# Shaping an antibody interface against a Rap1a domain protein

The target is a Rap1a immunity protein domain-containing protein from Hyphobacterium.

Target sequence (residues unprefixed): MLTVLAAALSLTAQTAEFTHDPDLLSQYMVQACQVQQVGRNGATEAENLPFCTCLDGELASNASDELYRIFALGSQGAIGEDAQIDAAMAQAESQRIFLEMPAEEQAGVQPVLQSAVLACRDEAPVTTSAQ

Starting antibody Fv (heavy chain H:, light chain L:, each numbered sequentially): VH: DVQLQESGPSLVKPSQTLSLTCSVTGDSITSDFWSWIRKFPGNRLEYMGFVGNRAYIIYNPSLKSRISITRDTSKNQYYLDLNSVTTEDTATYYCANYTGSYWGQGTLVTVSA VL: DIVLTQSPATLSVTPGNSVSLSCRASQSVKSRLHWYQQKSHESPRLLIKYASELESGIPSRFSGSGSGTDFTLSINSVETEDFGMYFCQQSLKKPRTFGGGTKLEIK

The predicted pose of the binder on its target:
């Protein structure tokens, strides 16, 4: 889900102003999840909605606000042309936030995500069967 | 300047379908997500659901199978259909954007024989 | 569904005095709690988003605080136009839910 791209050295660039509004970030998360899951399991975006809604809720509840924003912006980066915002800049911002985190917080990213996916496994479309 | 306006009948008979339209001006409906909320007599508010982009449509489970929210981007409108209404569906119905920054004026719908 | 319990149900205040309104959630909503005002015959008006962020155009006498399950809307020096209903709303879990409201009325 989250893609951390080895961005070129963007020392001078990024003042891209992406939302901090959790409701808009939630829209980004769910939409990106629905799009990505089609490629992973072959179900429709609509059929993936229960899993994606569950996943967003788990991340919203259990991730810090900063980590949640990393997931939401990174998800937009991961879907490229399907993104609602500038995908490349969103991915770069997500990576910037991640790289500025203390190492113990960086190490916590994957467990938080894995925990959320596991908690939502029963919401997945029948055809997905969790791979 | 975003403005929302509800329209539709003010009186609906039990067992019929309540159908409302929200007309949006000042912005494209593709740039936001759009909600229906209702207020019952006695000041109780209920979030009925919303329509977003693509297949992101969420309904309150209390209304599932009876509710449909759709949109028409060419008319810049979105719609509420509530099937099989009873007198308990009497309420003031509001359209609003997802974040709640913009609301319509509300329309009272009475369900009565 | 997350239940939001508002108290008191009615709060009487003399203009110029300050008040605090309470909203308690049945489970944590973190900071995904919003406050609305609704005056008679008007639409709801968003006052505070995300527990403490003042919505654009809302007077600074309104403020919000809290996180998790306990939230407070404060009105410093109540004005006559502030009387009406106040609702909290959570957006962490679907369906989004509203509290039962607090009526603010003139004493």
């Amino acid at each position: 889900m989250l893609t951390v791209l080895a961005a070129a050295l963007s020392l001078t660039a990024q003042t891209a102003e992406f939302t901090h509004d959790p409701d808009l970030l939630s829209q980004y998360m769910v939409q990106a999840c629905q799009v990505q899951q089609v490629g992973r399991n072959g179900a429709t975006e609509a059929e993936n909605l229960p899993f994606c809604t569950c996943l967003d809720g788990e991340l919203a509840s259990n991730a810090s606000d900063e980590l949640y924003r990393i997931f939401a912006l990174g998800s937009q980066g991961a879907i490229g042309e399907d993104a609602q915002i500038d995908a490349a800049m969103a991915q770069a911002e997500s990576q910037r936030i991640f790289l500025e985190m203390p190492a113990e917080e960086q190490a916590g990213v994957q467990p938080v995500l894995q925990s959320a996916v596991l908690a939502c496994r029963d919401e997945a479309p029948v055809t997905t069967s969790a791979q | 300047d975003v403005q929302l306006q509800e329209s539709g009948p003010s009186l609906v008979k039990p067992s019929q379908t309540l159908s409302l339209t929200c007309s949006v001006t000042g912005d494209s409906i593709t740039s936001d997500f759009w909600s229906w909320i209702r207020k019952f007599p006695g000041n109780r508010l209920e979030y009925m659901g919303f329509v977003g982009n693509r297949a992101y449509i969420i309904y309150n489970p209390s209304l599932k199978s009876r509710i449909s929210i759709t949109r028409d981007t060419s008319k810049n409108q979105y719609y509420l259909d509530l099937n099989s209404v009873t007198t308990e569906d009497t309420a003031t119905y509001y359209c609003a954007n997802y974040t709640g920054s913009y609301w319509g004026q509300g329309t009272l719908v009475t369900v009565s024989a | 569904d997350i239940v939001l319990t508002q108290s008191p149900a009615t709060l009487s205040v003399t203009p110029g005095n300050s008040v605090s309104l309470s909203c308690r959630a049945s489970q944590s909503v973190k900071s995904r709690l919003h406050w609305y005002q609704q005056k008679s015959h008007e639409s709801p008006r968003l006052l505070i988003k995300y527990a403490s962020e003042l919505e654009s155009g809302i007077p600074s006498r309104f403020s919000g605080s809290g996180s998790g399950t306990d939230f407070t809307l404060s009105i410093n020096s109540v004005e006559t136009e502030d009387f009406g209903m106040y609702f909290c709303q959570q957006s962490l879990k679907k369906p989004r839910t509203f509290g039962g409201g607090t009526k603010l009325e003139i004493k």

Every structure and outcome here is a computational prediction, with nothing measured in a lab.

## The loops facing D23, Q27 and A60

Problem: With the starting design as the reference, how does H:F33K/L:H34D/L:S91E fare?

Solution: It is predicted to bind much worse, with no reliable placement on the target. In the reference, H:F33 rests against Q27, L:S91 hydrogen-bonds to D23, and L:H34 grazes D23. Acids beside that aspartate probably repel it, though the lysine may also contribute.

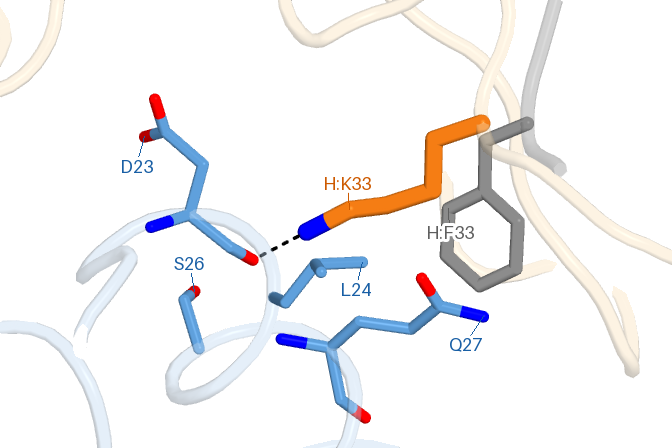
H:F33K is shown near D23, L24, S26 and Q27, with the old side chain gray, the new one orange and target residues blue. Each close-up shows one of several predicted models, with close polar atoms joined by dashes; the text goes by what most predictions agree on, which may be fewer bonds.

Problem: What does H:Y56F/L:R32D/L:S91L do?

Solution: Predicted binding is far worse, and the new contacts are uncertain. The swaps remove the hydroxyl from H:Y56, which lies against Q27, V30 and L49, reverse the charge beside P22, and eliminate L:S91's hydrogen bond to D23. Any of these could be responsible.

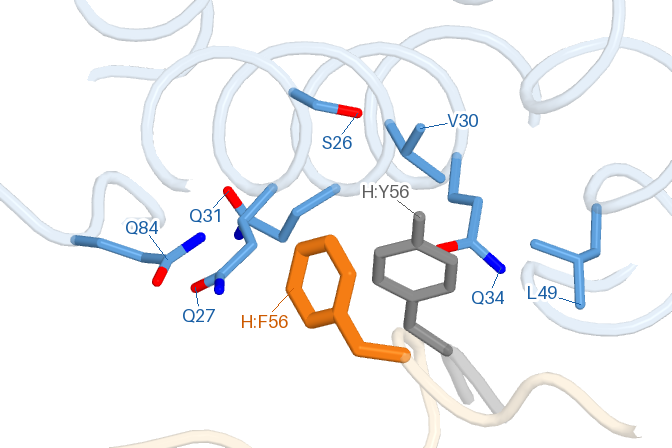
H:Y56F is overlaid on the reference pose near Q27, V30 and L49.

Problem: What follows from L:L92F alone?

Solution: This variant is predicted to bind much worse. L:L92 sits against A60, whereas the phenylalanine version has no dependable pose. Both side chains are hydrophobic, so the likely trouble is the ring's size or shape.

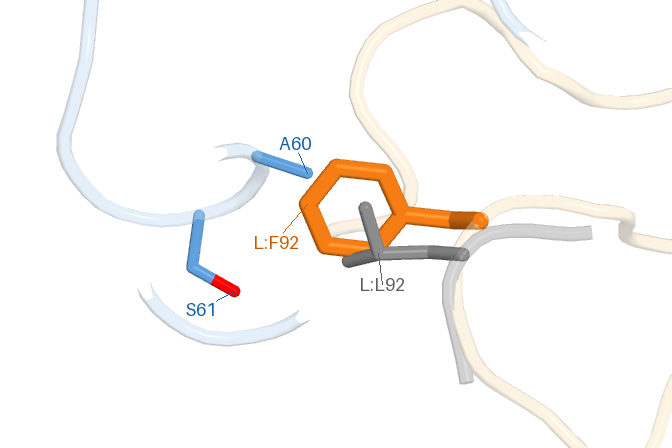
L:L92F is shown beside A60 and S61.

Problem: How does H:A55L/H:Y56I/L:R32L compare with the reference?

Solution: It is expected to bind far worse, and its placement is unresolved. Leucine may crowd the spot where H:A55 meets E45 and A46. The variant also gives up H:Y56's broad ring and the arginine against P22, so the cause is ambiguous.

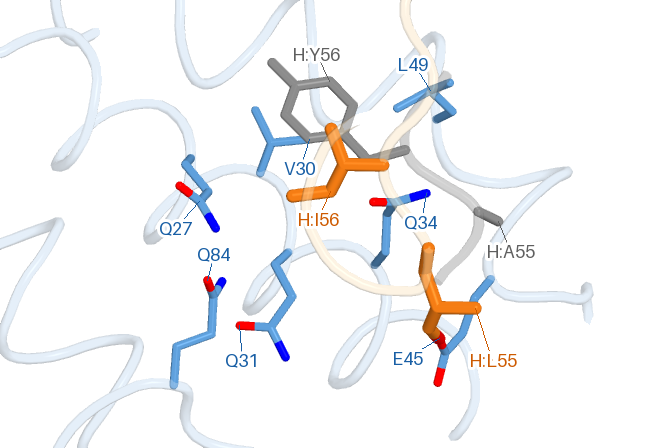
H:Y56I and H:A55L are shown near Q27, V30, E45 and L49.

Problem: What happens with H:Y56W/H:Y98T/H:T99V?

Solution: Binding is predicted to be much worse, with no trustworthy arrangement. The swaps enlarge the ring against Q27, V30 and L49, remove H:Y98's ring from D23 and Q27, and replace a threonine that skims D21. These contacts do not single out a cause.

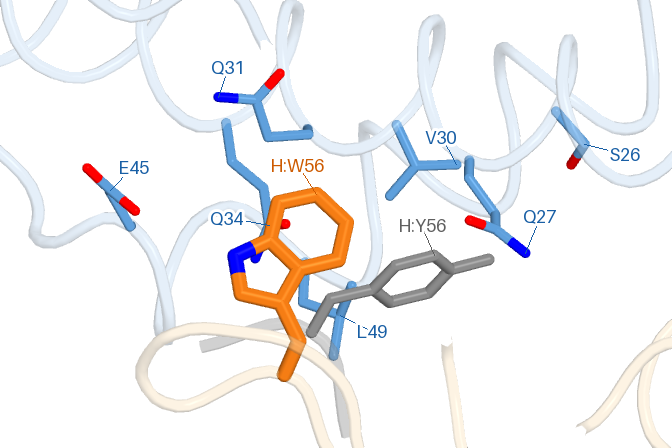
H:Y56W is overlaid on the reference pose near Q27, V30 and L49.

Problem: What is the effect of L:K30V/L:R32I/L:L92H?

Solution: The variant is predicted to bind far worse and finds no settled position. L:K30 hydrogen-bonds to the backbone of A60 and A63, which a valine side chain cannot do. The residues against P22 and A60 change too, and losing positive charge may hurt on this acidic target.

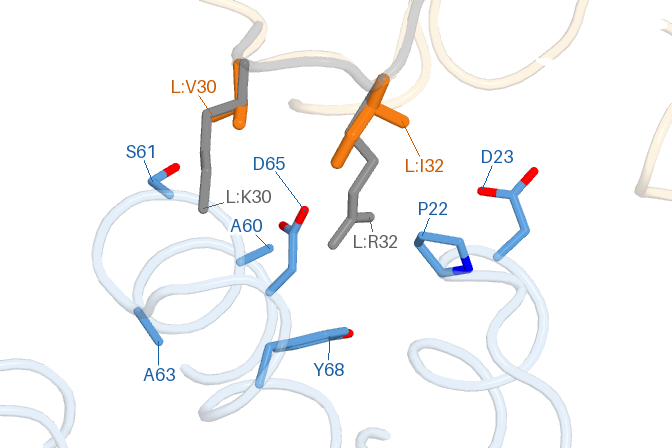
L:K30V and L:R32I are overlaid on the reference pose near P22, A60, A63 and D65.

## The D21–L24 stretch and the heavy-chain loops

Problem: Where does H:T99V/L:Y50L/L:K94H stand?

Solution: It is predicted to bind better and becomes the reference. H:V99 settles against L24, where threonine only skimmed D21. L:L50 keeps the contact with P22 but gives up tyrosine's hydrogen bonds to D21 and D23, while L:H94 stays peripheral, like the lysine. Elsewhere, L:H34 gains a hydrogen bond to D23 and H:R54 leaves Q31. Improved nonpolar packing may outweigh the losses, though no swap is isolated.

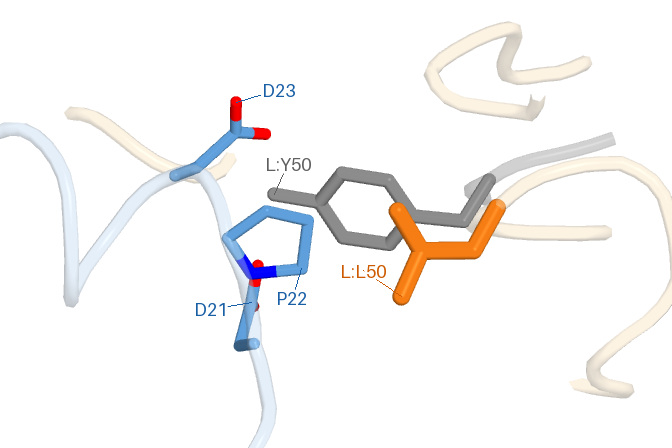
L:Y50L is shown beside D21, P22 and D23.

Problem: What does H:I58K do to this reference?

Solution: Predicted binding becomes much worse, with no reliable pose. H:I58 lies against the target's L49. Lysine probably brings a charge to a spot that suits a hydrocarbon, despite the target's overall acidity.

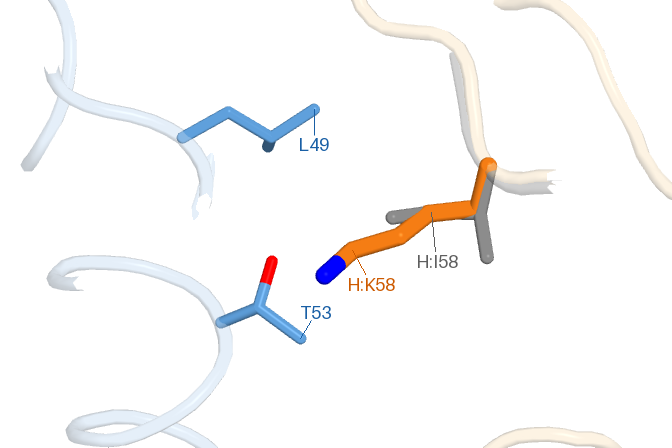
H:I58K is overlaid on the reference pose near L49 and T53.

Problem: How does H:F33P/H:R54F/L:L50Y fare?

Solution: It is predicted to bind far worse, and its contacts cannot be assigned. H:R54 forms salt bridges with E45 and D82 that phenylalanine cannot supply. That is a plausible cause, but the residues against Q27 and P22 change as well.

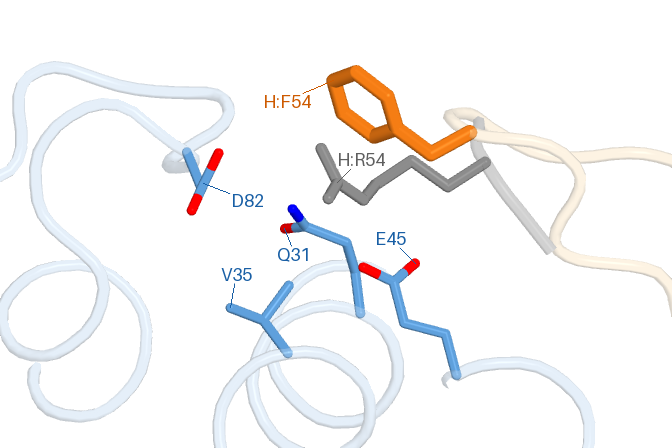
H:R54F is overlaid on the reference pose near Q31, E45 and D82.

Problem: What comes of H:N53Y/H:Y98T?

Solution: The pair is predicted to bind better and is carried forward as the reference. H:N53 only brushed Q84, whereas the larger tyrosine lies against Q31 and Q84. H:T98 makes no lasting contact, surrendering the old packing on D23 and Q27, and L:K93 gains a hydrogen bond to S61. The new ring may drive the gain, but removing the old one could also help.

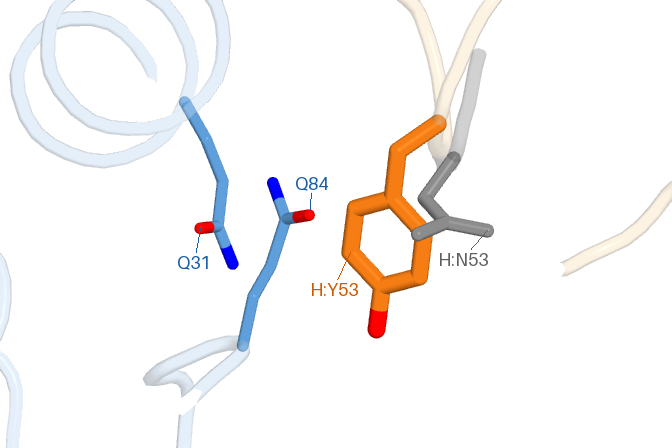
H:N53Y is shown beside Q31 and Q84.

## The contacts at Q27, E45 and P22

Problem: What is the result of H:F33Y/H:R54K/L:K93Y?

Solution: This variant is expected to bind much worse and has no convincing placement. It adds a hydroxyl beside Q27, shortens the basic side chain paired with E45 and D82, and replaces the lysine bonded to S61. Lysine may span those acids less well than arginine, but the effects cannot be separated.

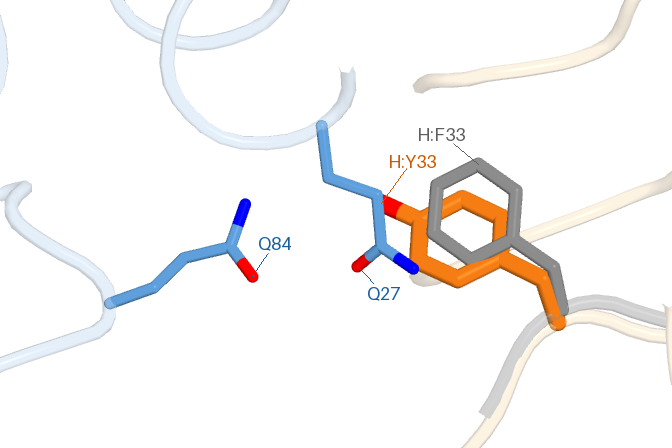
H:F33Y is overlaid on the reference pose near Q27 and Q84.

Problem: How much does L:R32K matter?

Solution: Predicted binding is far worse, with the pose left uncertain. L:R32 lies against P22, and lysine preserves its charge. This suggests that arginine's reach or flat guanidinium group matters, which also fits the variants carrying aspartate, leucine or isoleucine here.

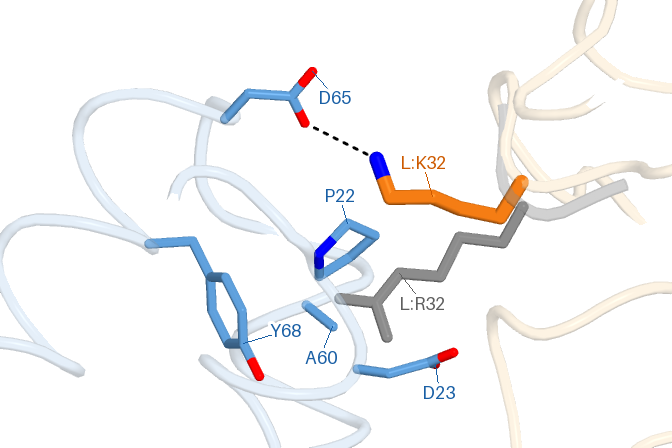
L:R32K is shown near P22, D23, A60, D65 and Y68.

Problem: How does H:R54F/L:L50Y/L:L92F compare?

Solution: It is predicted to bind much worse, without a dependable pose. It removes the arginine paired with E45 and D82, restores tyrosine beside P22, and puts a ring against A60. L:L92F was damaging alone in the starting design, so it may be enough to explain this result.

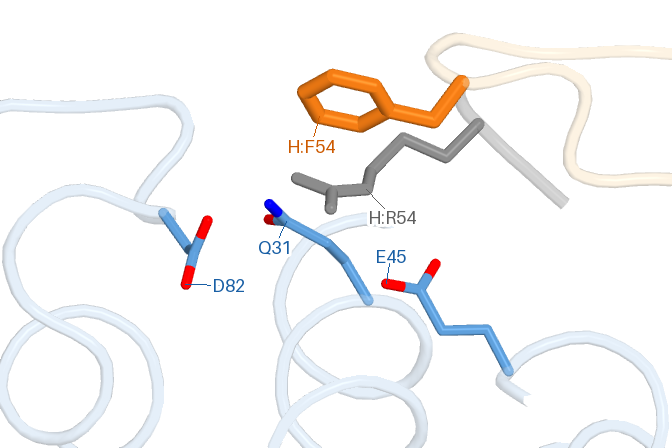
H:R54F is overlaid on the reference pose near Q31, E45 and D82.

Problem: What does H:F33P do by itself?

Solution: The variant is predicted to bind better and takes over as the reference. Proline only grazes L24 and Q27, where phenylalanine pressed on Q27. However, the backbones of H:S31 and H:Y53 now hydrogen-bond to Q27, while H:Y56 loses contact with L49. The smaller, rigid residue may let Q27 approach the main chain. The earlier loss with H:F33P therefore probably involved its companion swaps.

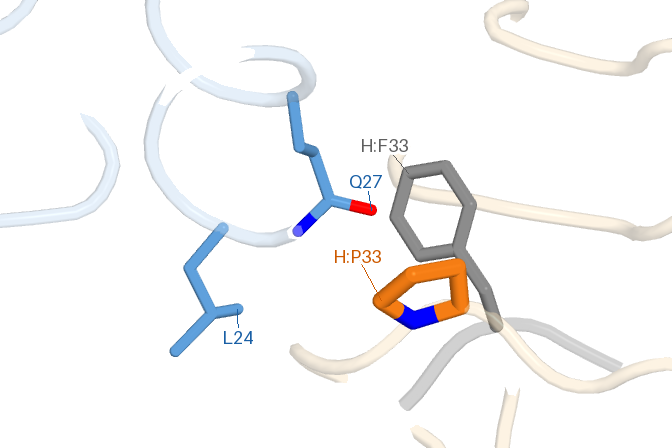
H:F33P is shown beside L24 and Q27.

Problem: What is the effect of H:Y56W/L:L50Y?

Solution: It is predicted to bind worse, so the reference stands. Tryptophan keeps tyrosine's contacts with S26, Q27 and V30 and also reaches L49. L:Y50 stays against P22 and adds a hydrogen bond to D21. These added contacts do not explain the decline, and neither swap is isolated.

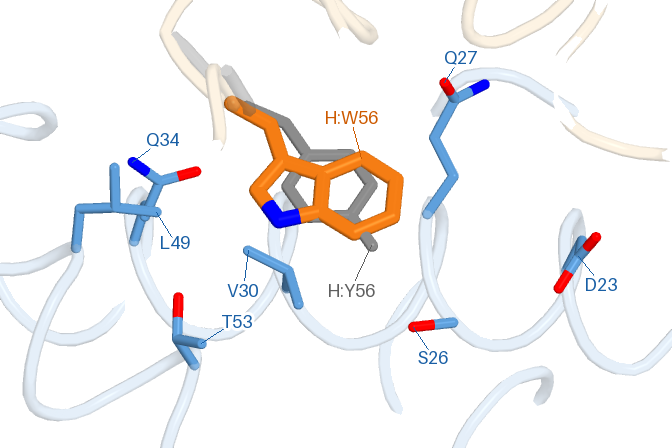
H:Y56W is shown near S26, Q27, V30 and L49.

## The whole interface

The best design carries H:F33P/H:N53Y/H:Y98T/H:T99V/L:Y50L/L:K94H. It is predicted to bind far better than the start, with a confidently modelled interface.

Final sequence: VH: DVQLQESGPSLVKPSQTLSLTCSVTGDSITSDPWSWIRKFPGNRLEYMGFVGYRAYIIYNPSLKSRISITRDTSKNQYYLDLNSVTTEDTATYYCANTVGSYWGQGTLVTVSA VL: DIVLTQSPATLSVTPGNSVSLSCRASQSVKSRLHWYQQKSHESPRLLIKLASELESGIPSRFSGSGSGTDFTLSINSVETEDFGMYFCQQSLKHPRTFGGGTKLEIK

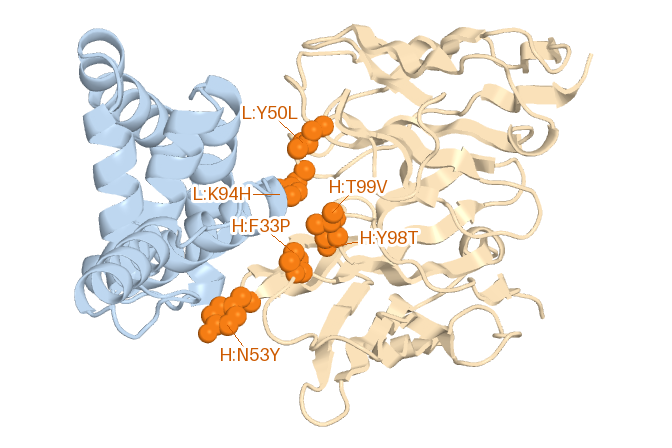
The final complex shows the target in pale blue, the binder in pale orange and the changed side chains as orange spheres.

Along the target's S26–Q31 helix face, the predictions favor tyrosines at H:53 and H:56, with proline at H:33 and backbone hydrogen bonds to Q27. Small H:A55 fits against E45 and A46, and its backbone bonds to Q34.

The modelled interface pairs target acids with basic side chains: H:R54 with E45 and D82, L:R96 with D23, and L:K30 with D65. L:K30 also bonds to the backbone of A60 and A63, and L:K93 to S61. Beside P22, the predictions favor arginine specifically at L:32.

Medium-sized aliphatic residues suit the other sites: L:L50 against P22, H:V99 against D23 in the final pose, L:L92 against A60, and isoleucine at H:58.

The clearest swaps to avoid are phenylalanine at L:92 and lysine at H:58 or L:32. Combined swaps also suggest avoiding acids near D23 and keeping H:R54. Extra contacts alone do not ensure better predicted binding.